Stepwise mutation of an antibody Fv against a helix-turn-helix protein

The target was a helix-turn-helix domain-containing protein from Streptosporangiales.

Target sequence: MSRRKENTMAIKPSPDPSSGFRLLRPEEAADRLGISRTKIYALLRRGEIRSVKIDGLRRISTTALEDYVADLERQVGAA

Starting Fv, numbered sequentially along each chain (H: heavy, L: light): VH: EVQLVESGGGLVKPGGSLRLSCAASGYTISKRAIHWVRQAPGKGLEWIGYILTQSGDTHYNEKFKTRFTISVDKAKNSAYLQMNSLRAEDTAVYYCTRTATGYSGFAYWGQGTLVTVSS VL: DIQMTQSPSSLSASVGDRVTITCRASEDIDDALAWYQQKPGKVPKLLIYDADTLQTGVPSRFSGTGSGTDYTLTISSLQPEDVATYFCQQEFSDSFTFGQGTKLEIK

The predicted pose of the binder on its target:
Amino acid sequence: MSRRKENTMAIKPSPDPSSGFRLLRPEEAADRLGISRTKIYALLRRGEIRSVKIDGLRRISTTALEDYVADLERQVGAA
Amino acid sequence: EVQLVESGGGLVKPGGSLRLSCAASGYTISKRAIHWVRQAPGKGLEWIGYILTQSGDTHYNEKFKTRFTISVDKAKNSAYLQMNSLRAEDTAVYYCTRTATGYSGFAYWGQGTLVTVSS
Amino acid sequence: DIQMTQSPSSLSASVGDRVTITCRASEDIDDALAWYQQKPGKVPKLLIYDADTLQTGVPSRFSGTGSGTDYTLTISSLQPEDVATYFCQQEFSDSFTFGQGTKLEIK
């Protein structure tokens, strides 16, 4: 009965601005953007979203994700 | 306007080393990955590798992985290709490339720089 | 690594002909395919990306089709200025492999 909260739901915090900086898996970033897994990895390979590796695992900060969305909004507004 | 300019090509003896430069202008190099591609005289295009210019993470064609190293200097807005243990078959025009924003495909190419490996 | 095989290696055609060039990937690349044109003495030029999308400024006689492992570049009516070598490239994986090229000449 030691660990009943090993599920992944405990690591998906609510969208609370006060919770601060967070690193997302590529799949989590894709979910937030409403795009496929294939598309998020294409963006990463093109260098369009900043990312870091931690112990060989690719992660995307919430700041990097927000910056990407802001860049998209500027392009749409310019068009 | 986005421009990529390669430099540093020249004549080198077998077993020698050479560093090529890719100077980017019209954008901040850390915004997009940079690829290196080569073309031997009369031959096709051969992909060498790329660098994620923010993190410095690299990926290589296995053929070159032990002899070639890609790097970036964000302060100089430039990427580099270090080539070691050069052979005659490394004679080629070397290009740096990148994609357009939001789209696949190498939309931007430099003019290329020629490397000749000969005794 | 994903291998890309083009066919034919070379061809000759007359002005006005419909020309097709094929590219086969060793595995499914999910439309992550680009086509390039390289005229003699020039740098490569992107024609088509994402298998079927024309790059800005490319004449509408060029088109791309295909899916999965099999892709085709078509020139609907060959023009004299289309003399070039054409390359396909996959961008699905971290290896970004080119096909070996197809040399197109005018008879």
């Amino acid at each position: 009965m030691s660990r009943r909260k090993e599920n992944t739901m405990a690591i998906k915090p609510s969208p609370d601005p006060s919770s601060g900086f967070r690193l997302l898996r590529p799949e989590e970033a894709a979910d937030r953007l409403g795009i496929s897994r294939t598309k998020i990895y294409a963006l990463l390979r093109r260098g369009e979203i900043r990312s870091v590796k931690i112990d060989g695992l690719r992660r995307i900060s919430t700041t990097a994700l927000e910056d990407y969305v802001a860049d998209l909004e500027r392009q749409v507004g310019a068009a | 306007e986005v421009q990529l300019v390669e430099s540093g090509g020249g004549l080198v003896k077998p077993g020698g080393s050479l560093r090529l430069s890719c100077a980017a202008s019209g954008y901040t190099i850390s915004k997009r990955a940079i690829h290196w591609v080569r073309q031997a005289p009369g031959k096709g295009l051969e992909w060498i590798g790329y660098i994620l210019t923010q993190s410095g993470d690299t990926h290589y064609n296995e053929k070159f992985k032990t002899r070639f190293t890609i790097s970036v200097d964000k302060a100089k807005n430039s990427a580099y290709l270090q080539m070691n243990s050069l052979r005659a078959e490394d004679t080629a025009v070397y290009y740096c490339t990148r994609t357009a924003t939001g789209y696949s495909g190498f939309a931007y190419w430099g003019q290329g720089t020629l490397v000749t490996v000969s005794s | 690594d994903i291998q890309m095989t083009q066919s034919p290696s070379s061809l000759s055609a007359s002005v006005g002909d419909r020309v097709t060039i094929t590219c086969r990937a060793s595995e499914d690349i999910d439309d992550a395919l680009a086509w390039y044109q390289q005229k003699p003495g020039k740098v490569p030029k992107l024609l088509i990306y994402d298998a079927d999308t024309l790059q800005t400024g490319v004449p509408s006689r060029f088109s791309g089709t295909g899916s999965g492992t099999d892709y085709t570049l078509t020139i609907s009516s060959l023009q004299p200025e289309d003399v070039a070598t054409y390359f396909c490239q996959q961008e699905f994986s971290d290896s970004f492999t080119f096909g070996q090229g197809t040399k197109l000449e005018i008879k």

All structures and binding outcomes described here were computed, and none was measured.

The first step, H:Y50I, gave a binder predicted to be far looser than the starting design. H:Tyr50, in CDR-H2, had only grazed target Arg45, yet the isoleucine variant could not be placed reliably on the target. So slight a contact did not explain the loss, although the aromatic ring may have supported neighbouring residues. The starting design remained the current lead.

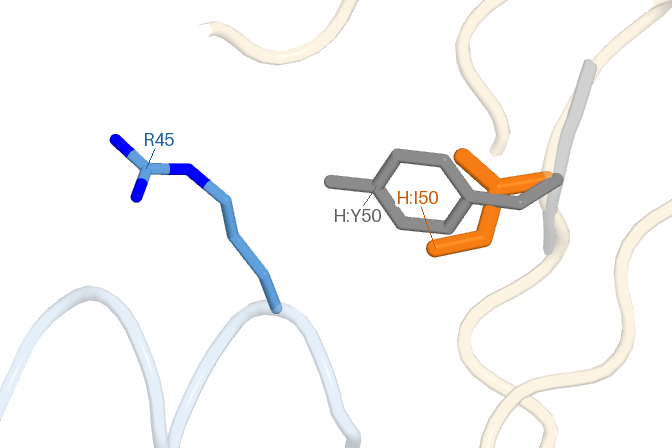
H:Y50I overlaid on the earlier pose near target Arg45, with the old side chain in gray, the new one in orange and target residues in blue. Here and below, any dashes link polar atoms that lie close in one sampled model; only those that persist from model to model count as bonds in the text.

Carrying H:L52Y+H:G102N, the binder was expected to attach much less firmly than the current lead. H:Leu52 had rested against target Arg45, and the backbone of H:Gly102, in CDR-H3, had hydrogen-bonded to target Glu48. Both replacements added bulk, and no dependable complex emerged. Neither mutation could be blamed individually, and both were dropped.

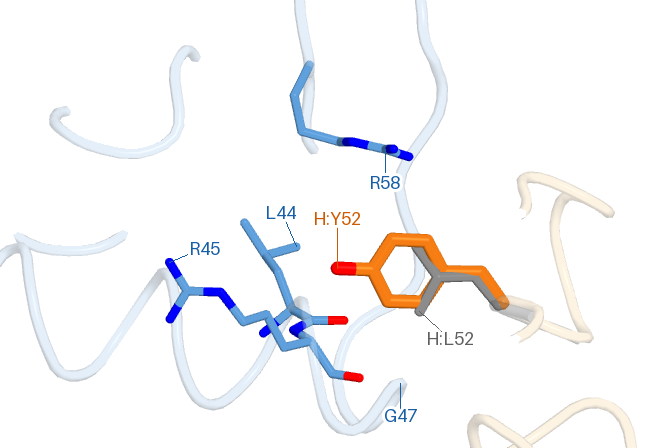
H:L52Y overlaid on the earlier pose, with target Leu44, Arg45, Gly47 and Arg58.

Introduced into the current lead, H:R32A produced a large loss in predicted binding and was rejected. H:Arg32, in CDR-H1, had lain against target Glu48, whereas alanine left the binding mode uncertain. Truncation removed both a long packing surface and a positive charge beside an acidic residue, either of which could have mattered.

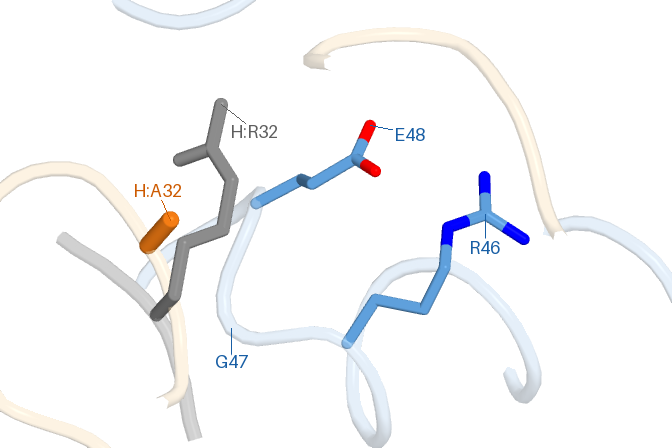
H:R32A with target Arg46, Gly47 and Glu48.

With H:Y103G+L:D94F, the binder ranked far below the current lead in predicted affinity. H:Tyr103 had merely brushed target Arg46 and Glu48, but L:Asp94, in CDR-L3, had formed a salt bridge with target Arg45. The variant had no convincing pose and was discarded. Losing the charge pair was a plausible cause, though glycine could also have loosened CDR-H3.

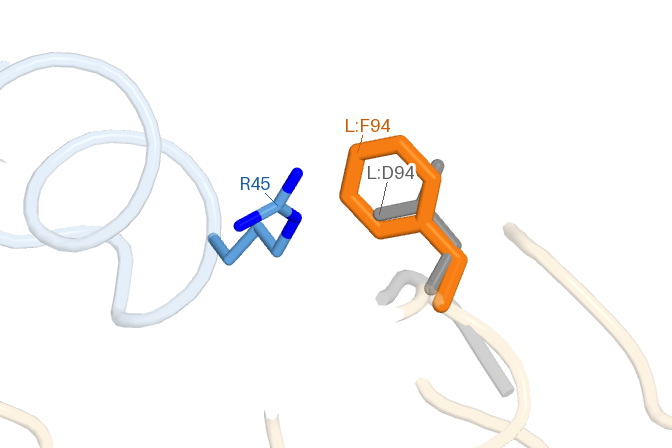
L:D94F overlaid on the earlier pose beside target Arg45.

H:L52W likewise yielded a binder that was probably much looser than the current lead, which was retained. The packing of H:Leu52 on target Arg45 gave way to an unresolved pose. Because this mutation was made alone, it suggested that the site suited the shape of leucine and could not accommodate an indole ring.

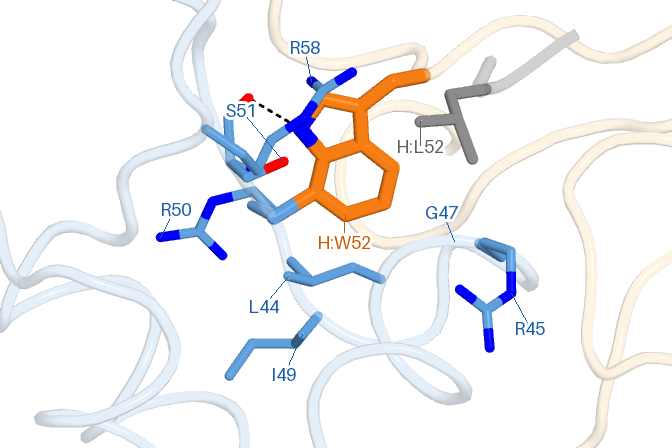
H:L52W among target Leu44, Arg45, Gly47, Ile49, Arg50, Ser51 and Arg58.

Bearing H:R32N+H:L52M, the Fv was predicted to hold the target far less firmly. The original residues had packed against target Glu48 and Arg45, respectively, and no trustworthy arrangement was found for their replacements. Asparagine lacked the reach and charge of arginine, and methionine the branching of leucine, but their effects could not be separated. Neither was kept.

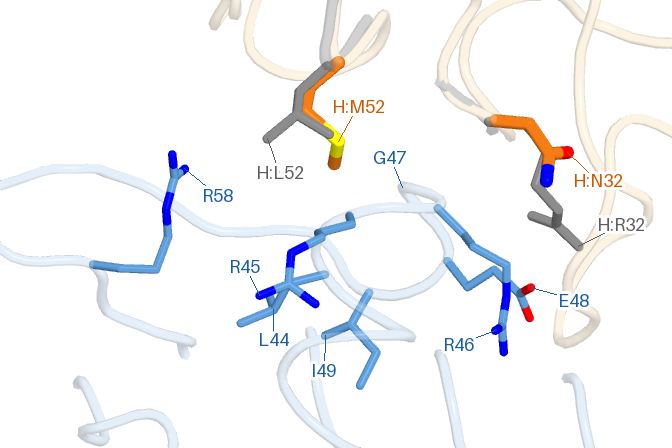
H:R32N+H:L52M overlaid on the earlier pose, with target Leu44 through Ile49 and Arg58.

In the next step, H:T101V caused a steep fall in computed binding and was set aside. H:Thr101, in CDR-H3, had made only marginal contact with target Glu48 and Gln75, but the valine variant could not be positioned with confidence. The contacts did not account for this. Since the two residues are similar in shape, the hydroxyl may have helped to organise the loop.

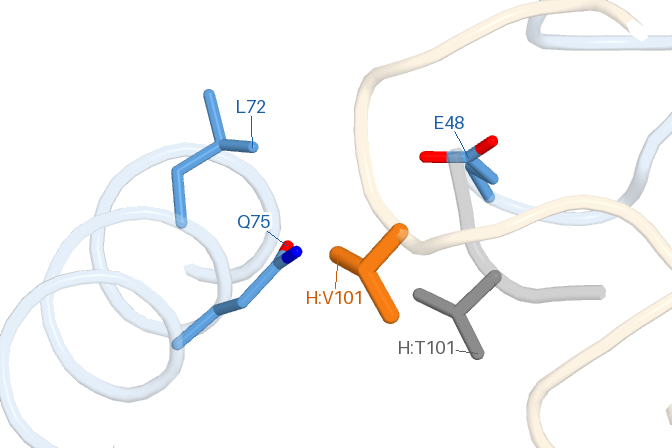
H:T101V near target Glu48, Leu72 and Gln75.

With H:A33S+H:Q54Y, the binder was predicted to rank above the current lead. H:Ala33, in CDR-H1, had packed on target Arg46 and shared a main-chain hydrogen bond with it. Serine preserved these interactions and added hydrogen bonds to the backbone of target Arg45 and Gly47. In CDR-H2, H:Tyr54 packed on target Arg50 as glutamine had, while also hydrogen-bonding to the backbone and side chain of target Ser51. Elsewhere, H:Ser104 gained a hydrogen bond to target Arg46. Both new hydroxyl groups appeared to find polar partners, though the credit could not be divided. This variant became the current lead.

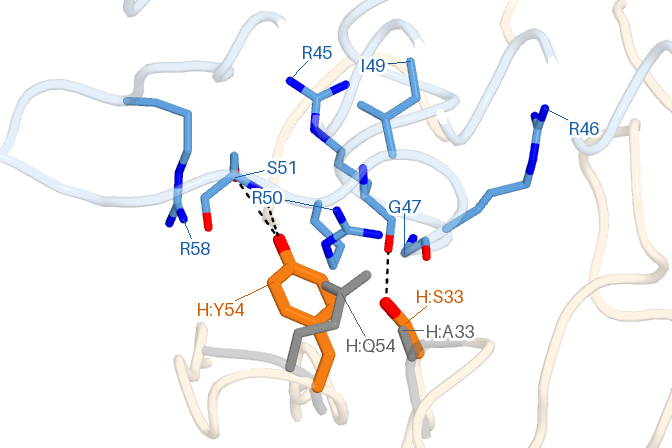
H:A33S+H:Q54Y with target Arg45, Arg46, Gly47, Ile49, Arg50, Ser51 and Arg58.

The pair H:Y50I+H:L52A gave a modelled interaction far weaker than that of the new lead and was not adopted. H:Tyr50 and H:Leu52 had both been pressed against target Arg45, and with the smaller residues no reliable pose remained. Arg45 presumably lost much of its cover, but H:Y50I had already been damaging alone, so the contribution of alanine was unknown.

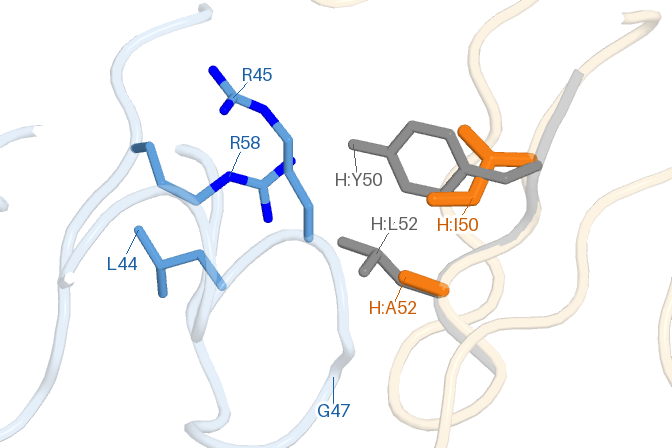
H:Y50I+H:L52A overlaid on the earlier pose, with target Leu44, Arg45, Gly47 and Arg58.

Carrying H:S104P+L:S93P, the binder was expected to grip the target much less firmly, and the lead was unchanged. In CDR-H3, the hydrogen bond from H:Ser104 to target Arg46 dwindled to a glancing contact. In CDR-L3, L:Pro93 made a backbone hydrogen bond to target Arg45, which serine had scarcely reached, and H:Tyr54 gained packing on target Ser51. However, the lead's salt bridge between H:Arg32 and target Glu48 disappeared, as did hydrogen bonds from L:Asp30 to target Thr38 and from the L:Phe92 backbone to Arg45. These scattered losses suggested that one or both prolines had shifted the loops.

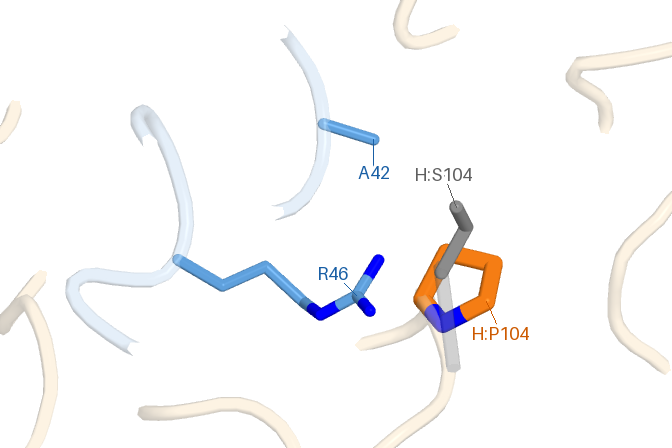
H:S104P beside target Ala42 and Arg46.

Introduced into the current lead, H:D57E produced a gain in predicted binding. H:Asp57, in CDR-H2, had formed a salt bridge with target Arg58, and glutamate paired with both Arg58 and Lys53. The extra methylene probably let the same charge reach further across these basic strand residues. L:Phe92 also came to rest on target Thr38. The mutation was carried forward.

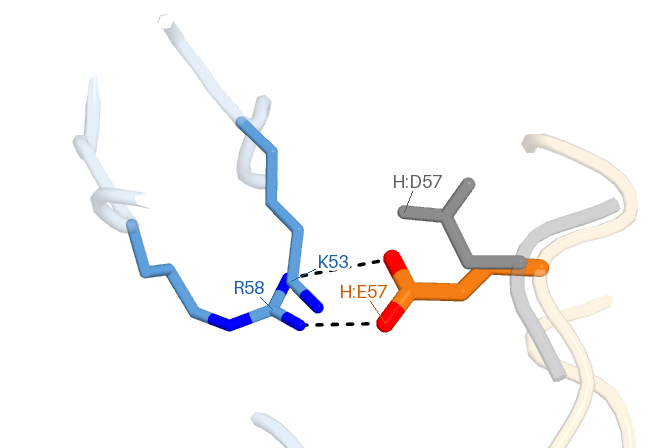
H:D57E with target Lys53 and Arg58.

With H:Y103K, the binder was predicted to surpass the current lead, and it took that place. H:Tyr103 had only skimmed target Arg46 and Glu48, whereas H:Lys103 hydrogen-bonded to Arg46 through its own backbone. No salt bridge appeared, so the benefit may have come from a better-seated CDR-H3 rather than from the new charge.

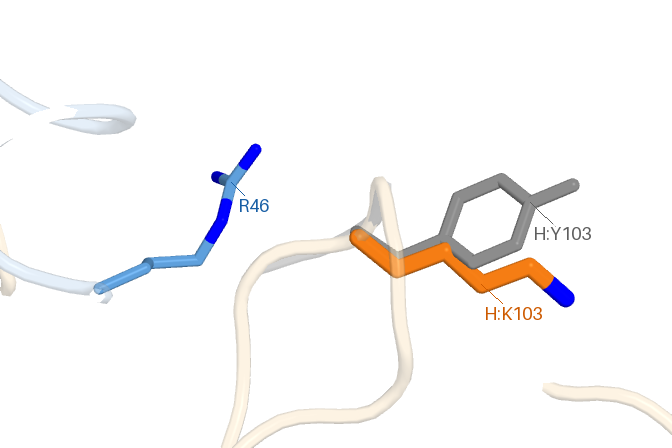
H:Y103K beside target Arg46.

H:S104G left the binder likely on par with the current lead, and serine was retained. Its hydrogen bond to target Arg46 had been reduced to a faint contact, apparently at little cost. The earlier loss with H:S104P+L:S93P was therefore unlikely to have arisen from that bond alone.

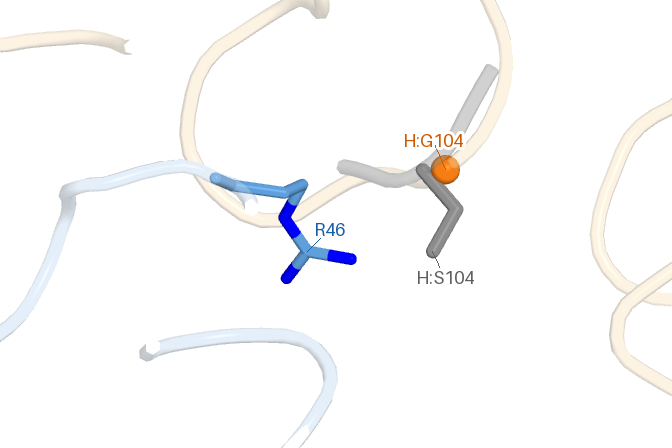
H:S104G beside target Arg46.

Carrying H:G102V, the Fv was predicted to attach far less firmly, and the mutation was rejected. The backbone hydrogen bond from H:Gly102 to target Glu48 was replaced by valine packing on target Leu72. H:Ser33 gained a hydrogen bond to the backbone of target Arg46, but L:Phe92 lost its packing on target Thr38. The loop probably needed the small size or flexibility of glycine, a reading also consistent with the earlier asparagine variant.

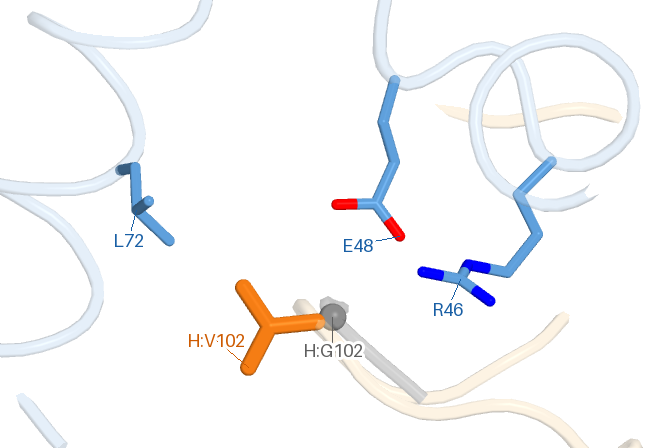
H:G102V with target Arg46, Glu48 and Leu72.

Placed in the current lead, L:S93D produced no net change in computed binding and was not kept. L:Ser93 had lightly touched target Arg45, and aspartate only brushed Arg45 and target Arg3, while H:Ser33 gained a hydrogen bond to the backbone of target Arg46. The added charge formed no salt bridge, suggesting that proximity to arginine was insufficient.

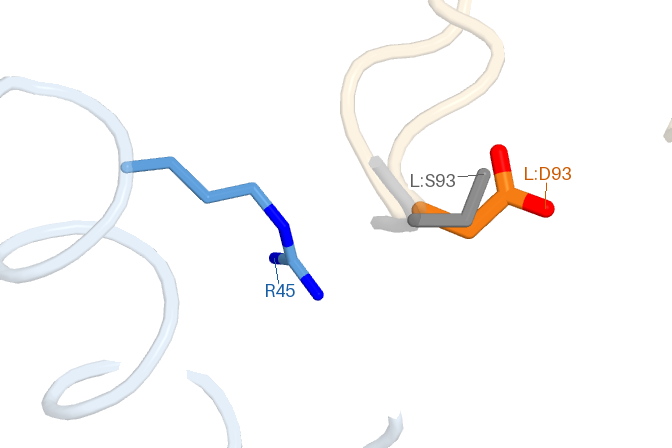
L:S93D near target Arg45.

The best design overall carried H:A33S+H:Q54Y+H:D57E+H:Y103K. It was predicted to bind far better than the starting Fv, with a confidently modelled interface in which H:Glu57 retained its salt bridge to target Arg58 but not that to Lys53.

Final sequence: VH: EVQLVESGGGLVKPGGSLRLSCAASGYTISKRSIHWVRQAPGKGLEWIGYILTYSGETHYNEKFKTRFTISVDKAKNSAYLQMNSLRAEDTAVYYCTRTATGKSGFAYWGQGTLVTVSS VL: DIQMTQSPSSLSASVGDRVTITCRASEDIDDALAWYQQKPGKVPKLLIYDADTLQTGVPSRFSGTGSGTDYTLTISSLQPEDVATYFCQQEFSDSFTFGQGTKLEIK

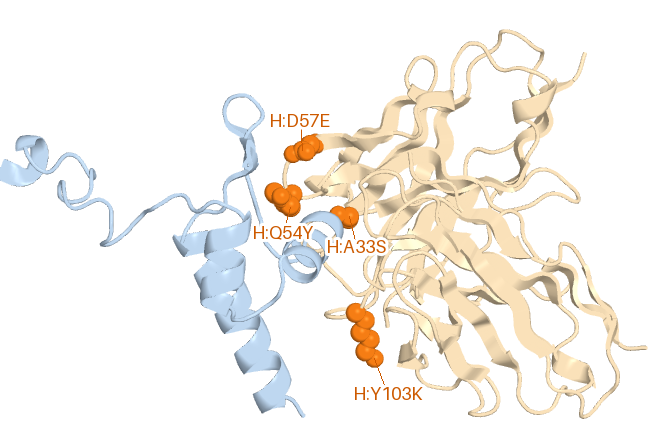
The final complex, with the target in pale blue, the binder in pale orange and side chains differing from the start as orange spheres.

Taken together, the predictions favored a binder centred on target Arg45 and Arg46, in a helix, and the adjoining loop from Gly47 to Ser51. Arg45 was best met by aromatic and aliphatic packing from H:Tyr50, H:Leu52, L:Phe96 and a salt bridge from L:Asp94. Around Arg46, the preferred arrangement combined small, polar H:Ser33, packing from H:Thr99 and a backbone hydrogen bond from H:Lys103. Glu48 suited the long, basic H:Arg32 and the backbone of H:Gly102. At the margins, the favored design placed H:Tyr54 against Arg50 and Ser51, the longer acid H:Glu57 against Arg58, and L:Asp30 and L:Phe92 against Thr38.

The predictions argued against truncating H:Arg32, replacing H:Tyr50 or H:Leu52, enlarging H:Gly102 or removing the hydroxyl of H:Thr101. Paired prolines in the CDR3 loops were also disfavored, as was loss of L:Asp94, although the latter was never examined alone. H:Ser104 and L:Ser93 tolerated glycine and aspartate, respectively, without predicted benefit.